User: The target is the putative HNH nuclease YajD from Bacillota.

Target sequence: MTTEEIRLLIANGRIDKFYNRGAWRRKSKQILKRDNNECQIHKRRGKYARARNVHHIKELKDFPEFAYDDENLEAVCIQCHNKLHPEKLERLMKKEKKFINEERW

Starting binder: SEKQRILQLARILRDEARQKIRESGSEQDKADYRMAILYLRLLYAFVKHDDKESASEIMTSIMEINQGFDDIFELAARIMEYLH

Predicted starting complex, target first:
């Protein structure tokens, strides 16, 4: 996916399409392998956590030209990934609580 | 309907994640599967209540997870179709 295609997805609020593309899935698998499935944030602190995500060091929204740049990508665990953007999950959980939900999860 | 198929698939994936928690010897793996259940719970609620914007937001978080949740990508494709 080209930089201009990514800019259009961002402008249209459709960045989900970038993450669903095979090119991104292949790149993220390469980065997980490069980083030995190890969270790089934990590793810098002398700790271990298994990585399950790959994140952009320079955010995709601001730097779409670095979307596939190996030096802009690193493996992270789910915990560290959520800590990078904590307000989204908190907001969505708050919205969920406003629904009457009969099914237990 | 496609909505009901999405809701049923989310329940199936929740049950699979619960089984993975029971089988796991790793506390990190259990925590990861509990996060997957949270994402599925939010997705279920937003799809059931026709909050397409919030469903799309949580779906982006789900798609960023690359390991251990292989059926999530099938769910992603169905949700993207529903949202369009």
């Amino acid at each position: 996916m080209t930089t201009e295609e990514i800019r259009l997805l961002i402008a249209n609020g459709r960045i989900d399409k970038f993450y669903n593309r095979g090119a991104w899935r292949r790149k993220s698998k390469q980065i997980l392998k490069r980083d030995n499935n190890e969270c790089q944030i934990h590793k810098r602190r002398g700790k271990y956590a298994r990585a399950r995500n790959v994140h952009h060091i320079k955010e995709l929204k601001d730097f779409p030209e670095f979307a596939y740049d190996d030096e802009n990508l690193e493996a992270v665990c789910i915990q560290c990934h959520n800590k990078l953007h904590p307000e989204k999950l908190e907001r969505l959980m708050k919205k969920e609580k406003k629904f009457i939900n009969e099914e237990r999860w | 309907s496609e909505k009901q198929r999405i809701l049923q698939l989310a329940r199936i994936l929740r049950d699979e994640a619960r089984q993975k928690i029971r089988e796991s010897g790793s506390e990190q793996d259990k925590a990861d599967y509990r996060m997957a259940i949270l994402y599925l719970r939010l997705l279920y609620a937003f799809v059931k209540h026709d909050d397409k914007e919030s469903a799309s937001e949580i779906m982006t978080s789900i798609m960023e997870i690359n390991q251990g949740f292989d059926d999530i990508f099938e769910l992603a494709a169905r949700i993207m179709e529903y949202l369009h």

Every structure and effect discussed here comes from prediction, with no binding measured. What does R14I+R41E do to the binder?

Expert: It underperforms the starting design in silico. Binder Arg14 in helix 1 and Arg41 in helix 2 form salt bridges with target Glu103 and Glu96, respectively, and both lie against target Trp105. Neither replacement keeps a lasting contact. This acidic stretch probably prefers positive partners, so the starting design stays.

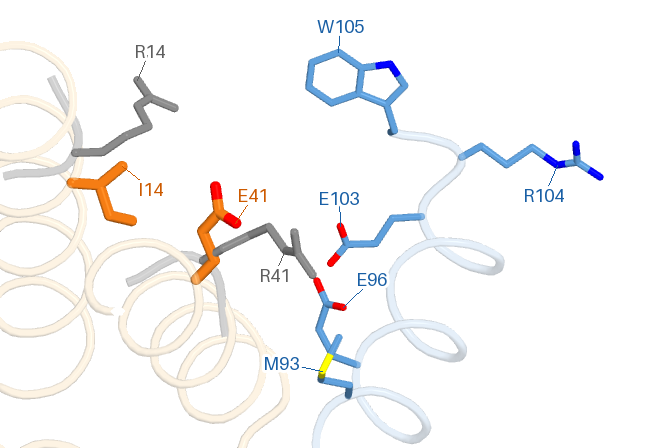
R14I+R41E near target Glu96, Glu103 and Trp105, with old side chains gray, new ones orange and target residues blue. In every panel, a dashed line is a polar contact in that particular model; the description keeps to bonds found in a majority of the models.

User: What about R41K+M80D?

Expert: Predicted binding is unchanged, and the pair is not kept. Binder Lys41 still touches target Trp105 but loses the bridge to Glu96. In helix 4, Asp80 trades methionine's contact with target Lys17 for a bridge to target Arg14, while approaching the like-charged Asp16. Gains and losses may cancel.

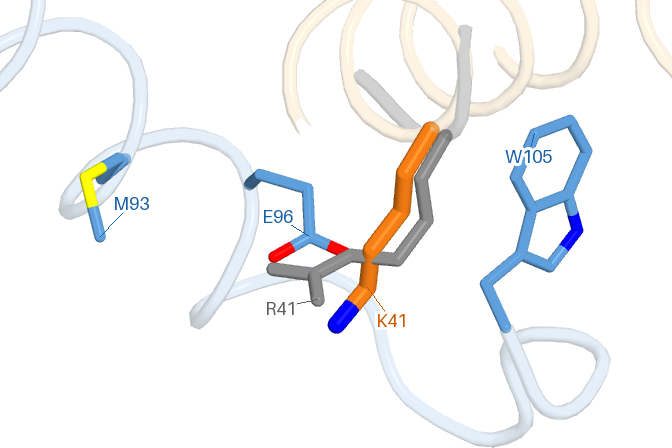
R41K with target Met93, Glu96 and Trp105.

User: And A45R+I58F?

Expert: These are predicted to be tolerated, with no gain to carry forward. In binder helix 2, Ala45 only grazes the target, whereas arginine reaches target Glu96 and Glu102 with salt bridges. Phe58 in helix 3 meets target Leu92, as isoleucine does. The loss of binder Asp51's bridge to target Lys95 may help offset the additions.

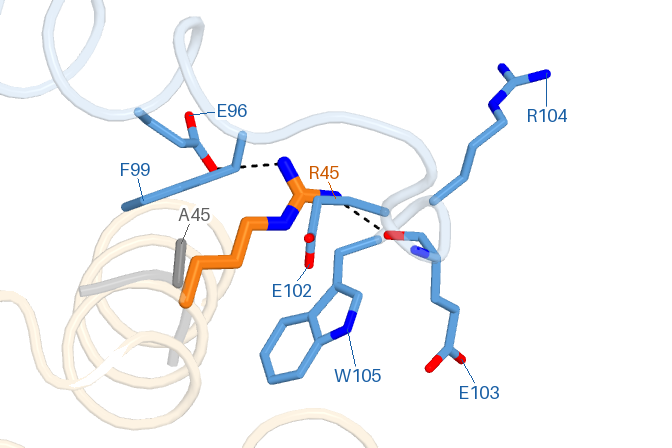
A45R with target Glu96, Phe99, Glu102 and Glu103.

User: How does M35D+A45S fare?

Expert: The modelled interaction gets stronger, making this the best design so far. Both sit in binder helix 2. Asp35 retains methionine's contact with target Ile78 and adds a hydrogen bond to Asn82, while Ser45 bonds to target Glu96 and Asn101. Short polar groups seem to suit these partners, though either replacement could account for the gain.

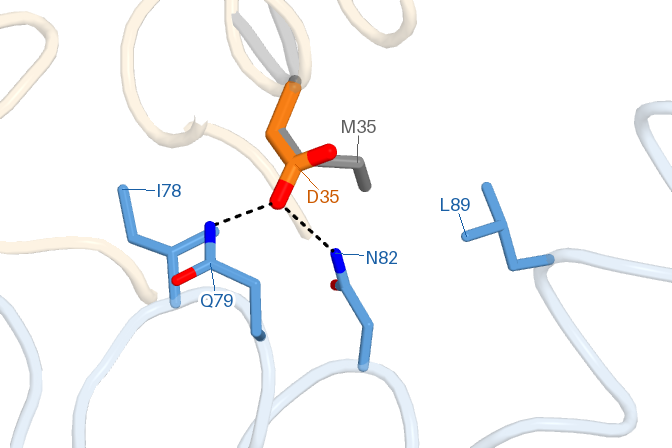
M35D with target Ile78, Gln79 and Asn82.

User: What happens with N66F+Q67M?

Expert: This candidate outperforms the best design so far in silico and takes its place. In the binder loop after helix 3, position 66 gives up a backbone hydrogen bond with target Arg52, and its new ring rests on Ile78. Met67 settles against target Arg25 and Ser28, where glutamine makes little contact with the target. Binder Phe69 also regains Ile78, suggesting that the loop benefits from nonpolar packing.

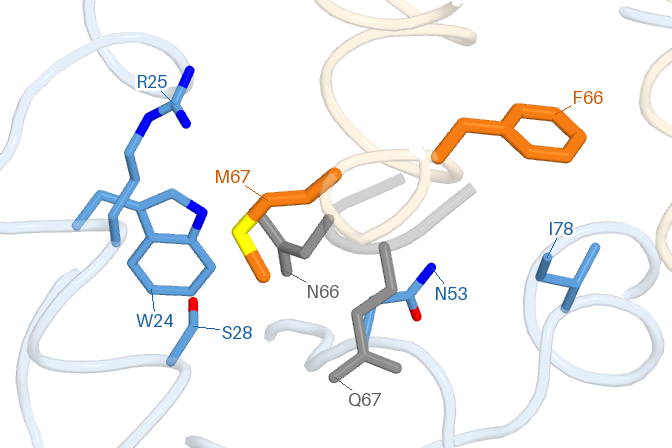
N66F+Q67M near target Arg25, Ser28 and Ile78, with the old binder superimposed on the new pose.

User: What is the effect of E57R+I58F?

Expert: Predicted binding is sharply reduced, so both are dropped. In binder helix 3, Glu57 bridges to target Arg91 and touches Lys88 and Leu92. Arginine loses these contacts and brings a positive charge near Lys88. Phe58 extends its packing to target Lys88 and Leu89. Since it appears earlier in a tolerated pair, the charge reversal is the likelier cause.

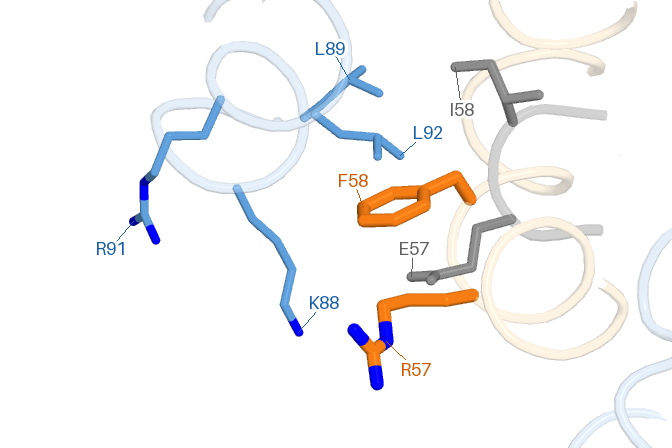
E57R+I58F with target Lys88, Leu89, Arg91 and Leu92.

User: And T60Q+E64K?

Expert: The predicted effect is strongly negative, and neither stays. In binder helix 3, Gln60 reaches the backbone of target Gly13, where threonine only brushes the nearby surface. Lys64 keeps glutamate's packing on target Tyr19 and His81 and bridges to Glu59, but loses the hydrogen bond to His81. That bond may matter, though the contacts hardly explain so large a drop.

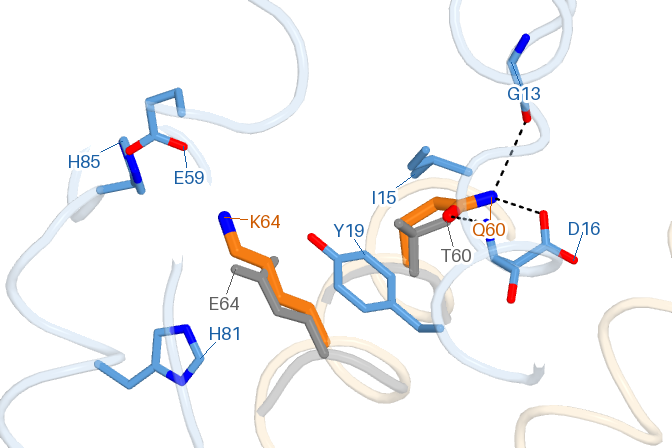
T60Q+E64K with target Gly13, Tyr19, Glu59 and His81.

User: What does A10F+D29E do?

Expert: The modelled interaction gets weaker, so the pair is discarded. Phe10 in binder helix 1 makes fuller contact with target Trp105 than alanine does. In helix 2, however, Glu29 loses aspartate's salt bridge to target Arg52. The charge is the same, so the extra length probably misplaces it.

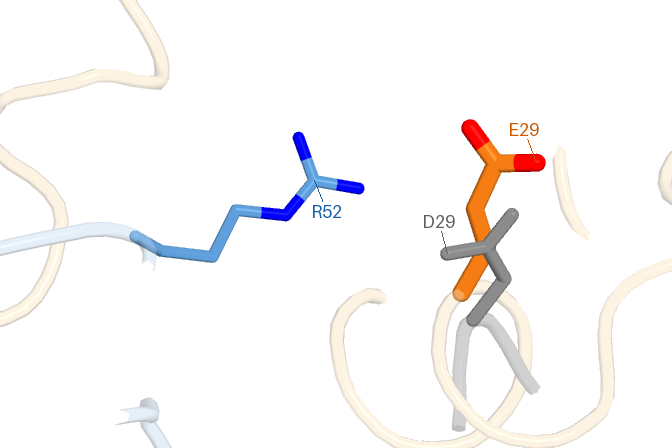
D29E with target Arg52.

User: How about L42I+M67Q?

Expert: It underperforms in silico and is set aside. Ile42 in binder helix 2 touches target Met93 and Glu96 just as leucine does. In the loop, returning to Gln67 exchanges packing on target Arg25 and Ser28 for a hydrogen bond to Trp24. That may be a poor trade, although isoleucine's different branching could also contribute.

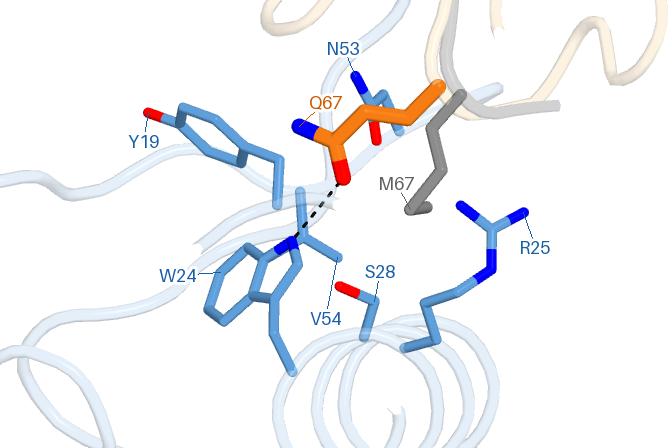
M67Q with target Trp24, Arg25 and Ser28.

User: What about D32H+L42V?

Expert: This pair is predicted to be severely damaging and is not adopted. In binder helix 2, His32 touches target Ile78 and Gln79 but lacks aspartate's salt bridge to Arg52. The shorter Val42 keeps target Glu96 but no longer reaches Met93. Losing a charge pair and a hydrophobic contact together plausibly explains the result.

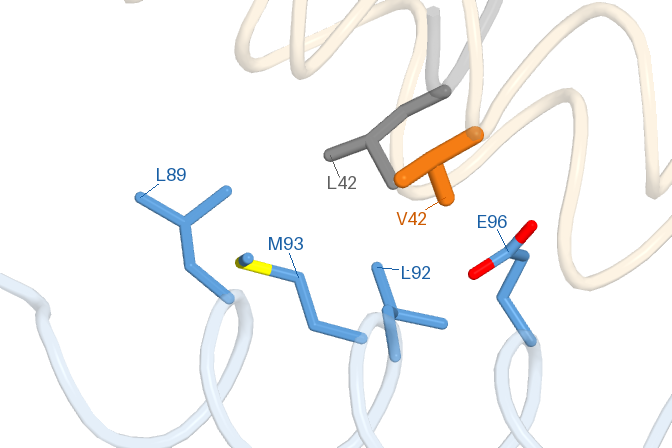
L42V with target Leu92, Met93 and Glu96.

User: And L9E+E74A?

Expert: Predicted binding is improved, and this becomes the best design so far. Position 9 in binder helix 1 has no lasting target contact before or after, and Ala74 in helix 4 gives up glutamate's bridge to target Arg25. Neither change directly explains the gain. It may be indirect, since binder Ala31 now touches target Gln79, and binder Asp32 and Asp35 both hydrogen-bond to it.

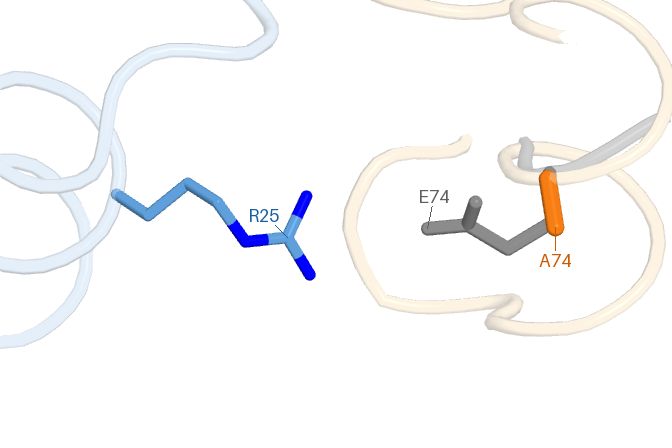
E74A with target Arg25.

User: How does D35E+L42F compare?

Expert: The modelled interaction gets much weaker, so neither is retained. In binder helix 2, Glu35 keeps target Ile78 and Asn82 but loses the bond to Gln79, as does binder Asp32. Phe42 adds target Leu89 and Leu92 to leucine's contacts. The larger side chains may shift the helix enough to outweigh that extra packing.

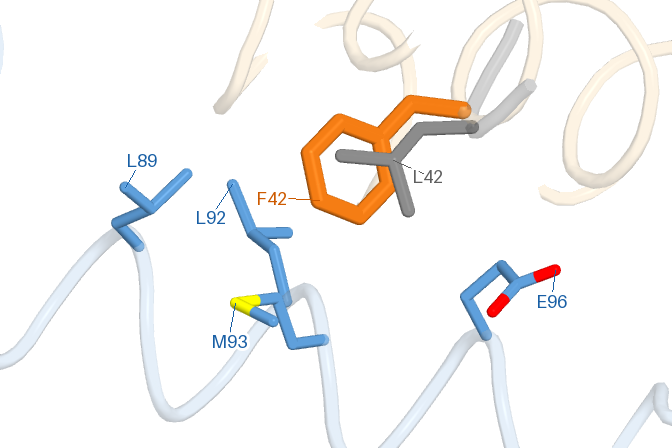
L42F with target Leu89, Leu92, Met93 and Glu96.

User: What happens with D51S+T60L?

Expert: It underperforms by a wide margin in silico and is dropped. Binder Asp51, in the loop before helix 3, bridges to target Lys95, while serine holds no contact. Leu60 lies against target Ile15 and Asp16 instead of threonine's partner, Tyr19. The missing charge pair may be costly, but both candidates with a larger residue at 60 do poorly, so size may matter too.

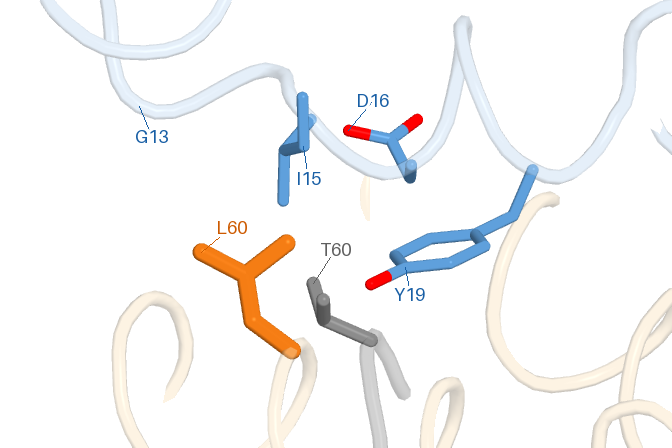
T60L with target Ile15, Asp16 and Tyr19.

User: What about R14M+M67G?

Expert: The predicted effect is negative, leaving the best design so far in place. Met14 in binder helix 1 loses arginine's contacts with target Glu103 and Trp105, as isoleucine does. In the loop, Gly67 makes a backbone hydrogen bond to target Arg25 but has no side chain to rest on Ser28. Either loss could be responsible.

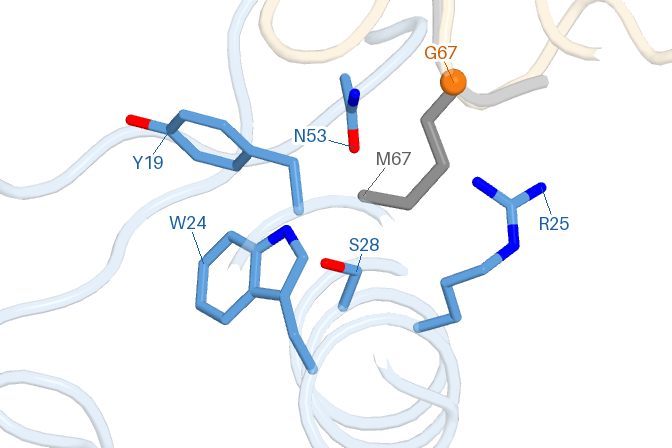
M67G with target Arg25 and Ser28.

User: And L40F+Y44L?

Expert: Predicted binding is reduced, so the original residues stay. Leu40 and Tyr44, a turn apart in binder helix 2, both lie against target Trp105, and neither replacement maintains that contact. Both are hydrophobic, which suggests that the tryptophan needs a matching shape as well as a nonpolar surface.

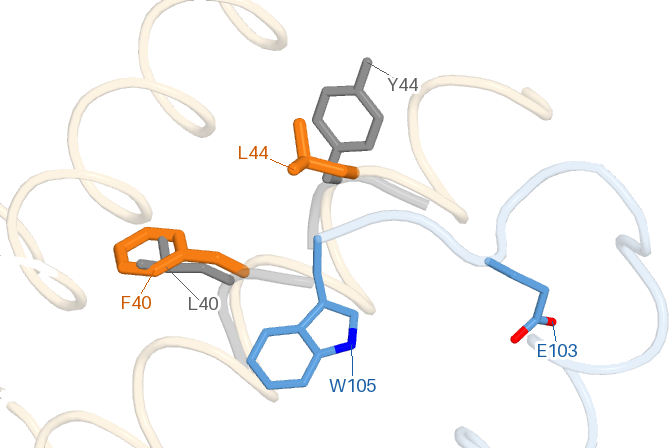
L40F+Y44L with target Glu103 and Trp105.

User: What does A31E+S45A do?

Expert: The pair is predicted to be tolerated, but offers no advantage and is not kept. In binder helix 2, Glu31 touches target Gln79 as alanine does. Ala45 trades serine's contacts with target Glu96 and Asn101 for one with Phe99, while binder His49 gains a hydrogen bond to target Glu102. Serine therefore looks dispensable here, hinting that Asp35 contributes more to their earlier joint gain.

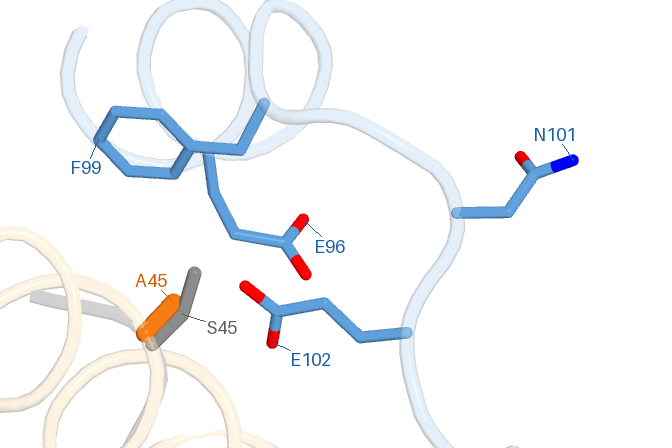
S45A with target Glu96, Phe99 and Asn101.

User: How does L40G+F46L fare?

Expert: It is predicted to be highly damaging, and both are discarded. In binder helix 2, Gly40 scarcely reaches target Trp105, which leucine packs against, and glycine may also loosen the helix. Phe46 spans target Leu92, Lys95, Glu96 and Phe99, whereas leucine keeps only Phe99. Both sites probably need the lost bulk.

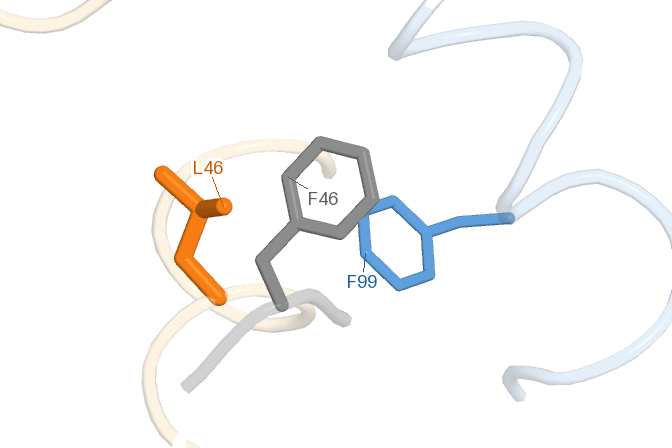
F46L with target Phe99, with the old binder superimposed on the new pose.

User: Which design is best overall, and what does this target want from a binder?

Expert: The best carries L9E+M35D+A45S+N66F+Q67M+E74A. It far outperforms the starting design in silico, with a confidently predicted interface.

Final binder: SEKQRILQEARILRDEARQKIRESGSEQDKADYRDAILYLRLLYSFVKHDDKESASEIMTSIMEIFMGFDDIFALAARIMEYLH

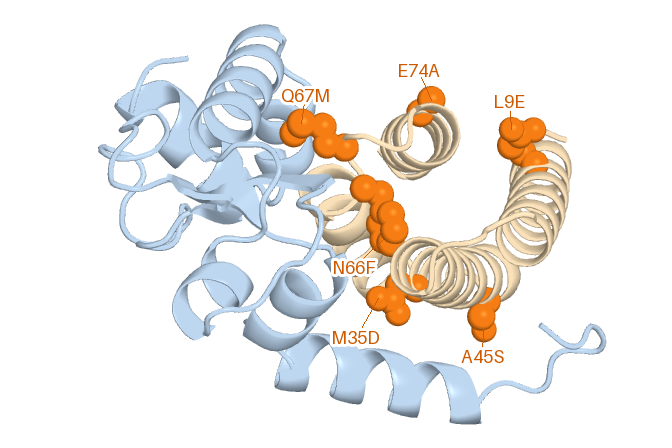
The final complex, with the target pale blue, the binder pale orange and side chains that differ from the start as orange spheres.

Because the replacements come in pairs, preferences at single positions are inferences. The predictions favor complementary charges: binder Arg14 facing target Glu103, a positive residue at 41 near target Glu96 and Trp105, and binder Asp29 and Asp32 facing target Arg52. Binder Asp51 and Glu57 similarly meet target Lys95 and Arg91. They also favor hydrogen bonds from binder Asp35 to target Gln79 and Asn82, and from binder Glu64 to target His81.

The favored packing places binder Leu40 and Tyr44 on target Trp105, binder Leu42 on target Met93, and binder Phe46 between target Leu92 and Phe99. In the binder loop, Phe66 and Met67 cover target Ile78 and Ser28. Binder positions 31, 45, 58 and 80 appear more forgiving.

The predictions argue against reversing the paired charges, lengthening Asp29 or Asp35, enlarging Thr60, and reshaping the well-packed hydrophobic side chains. Added contacts alone do not ensure better predicted binding, especially when they cost the existing fit.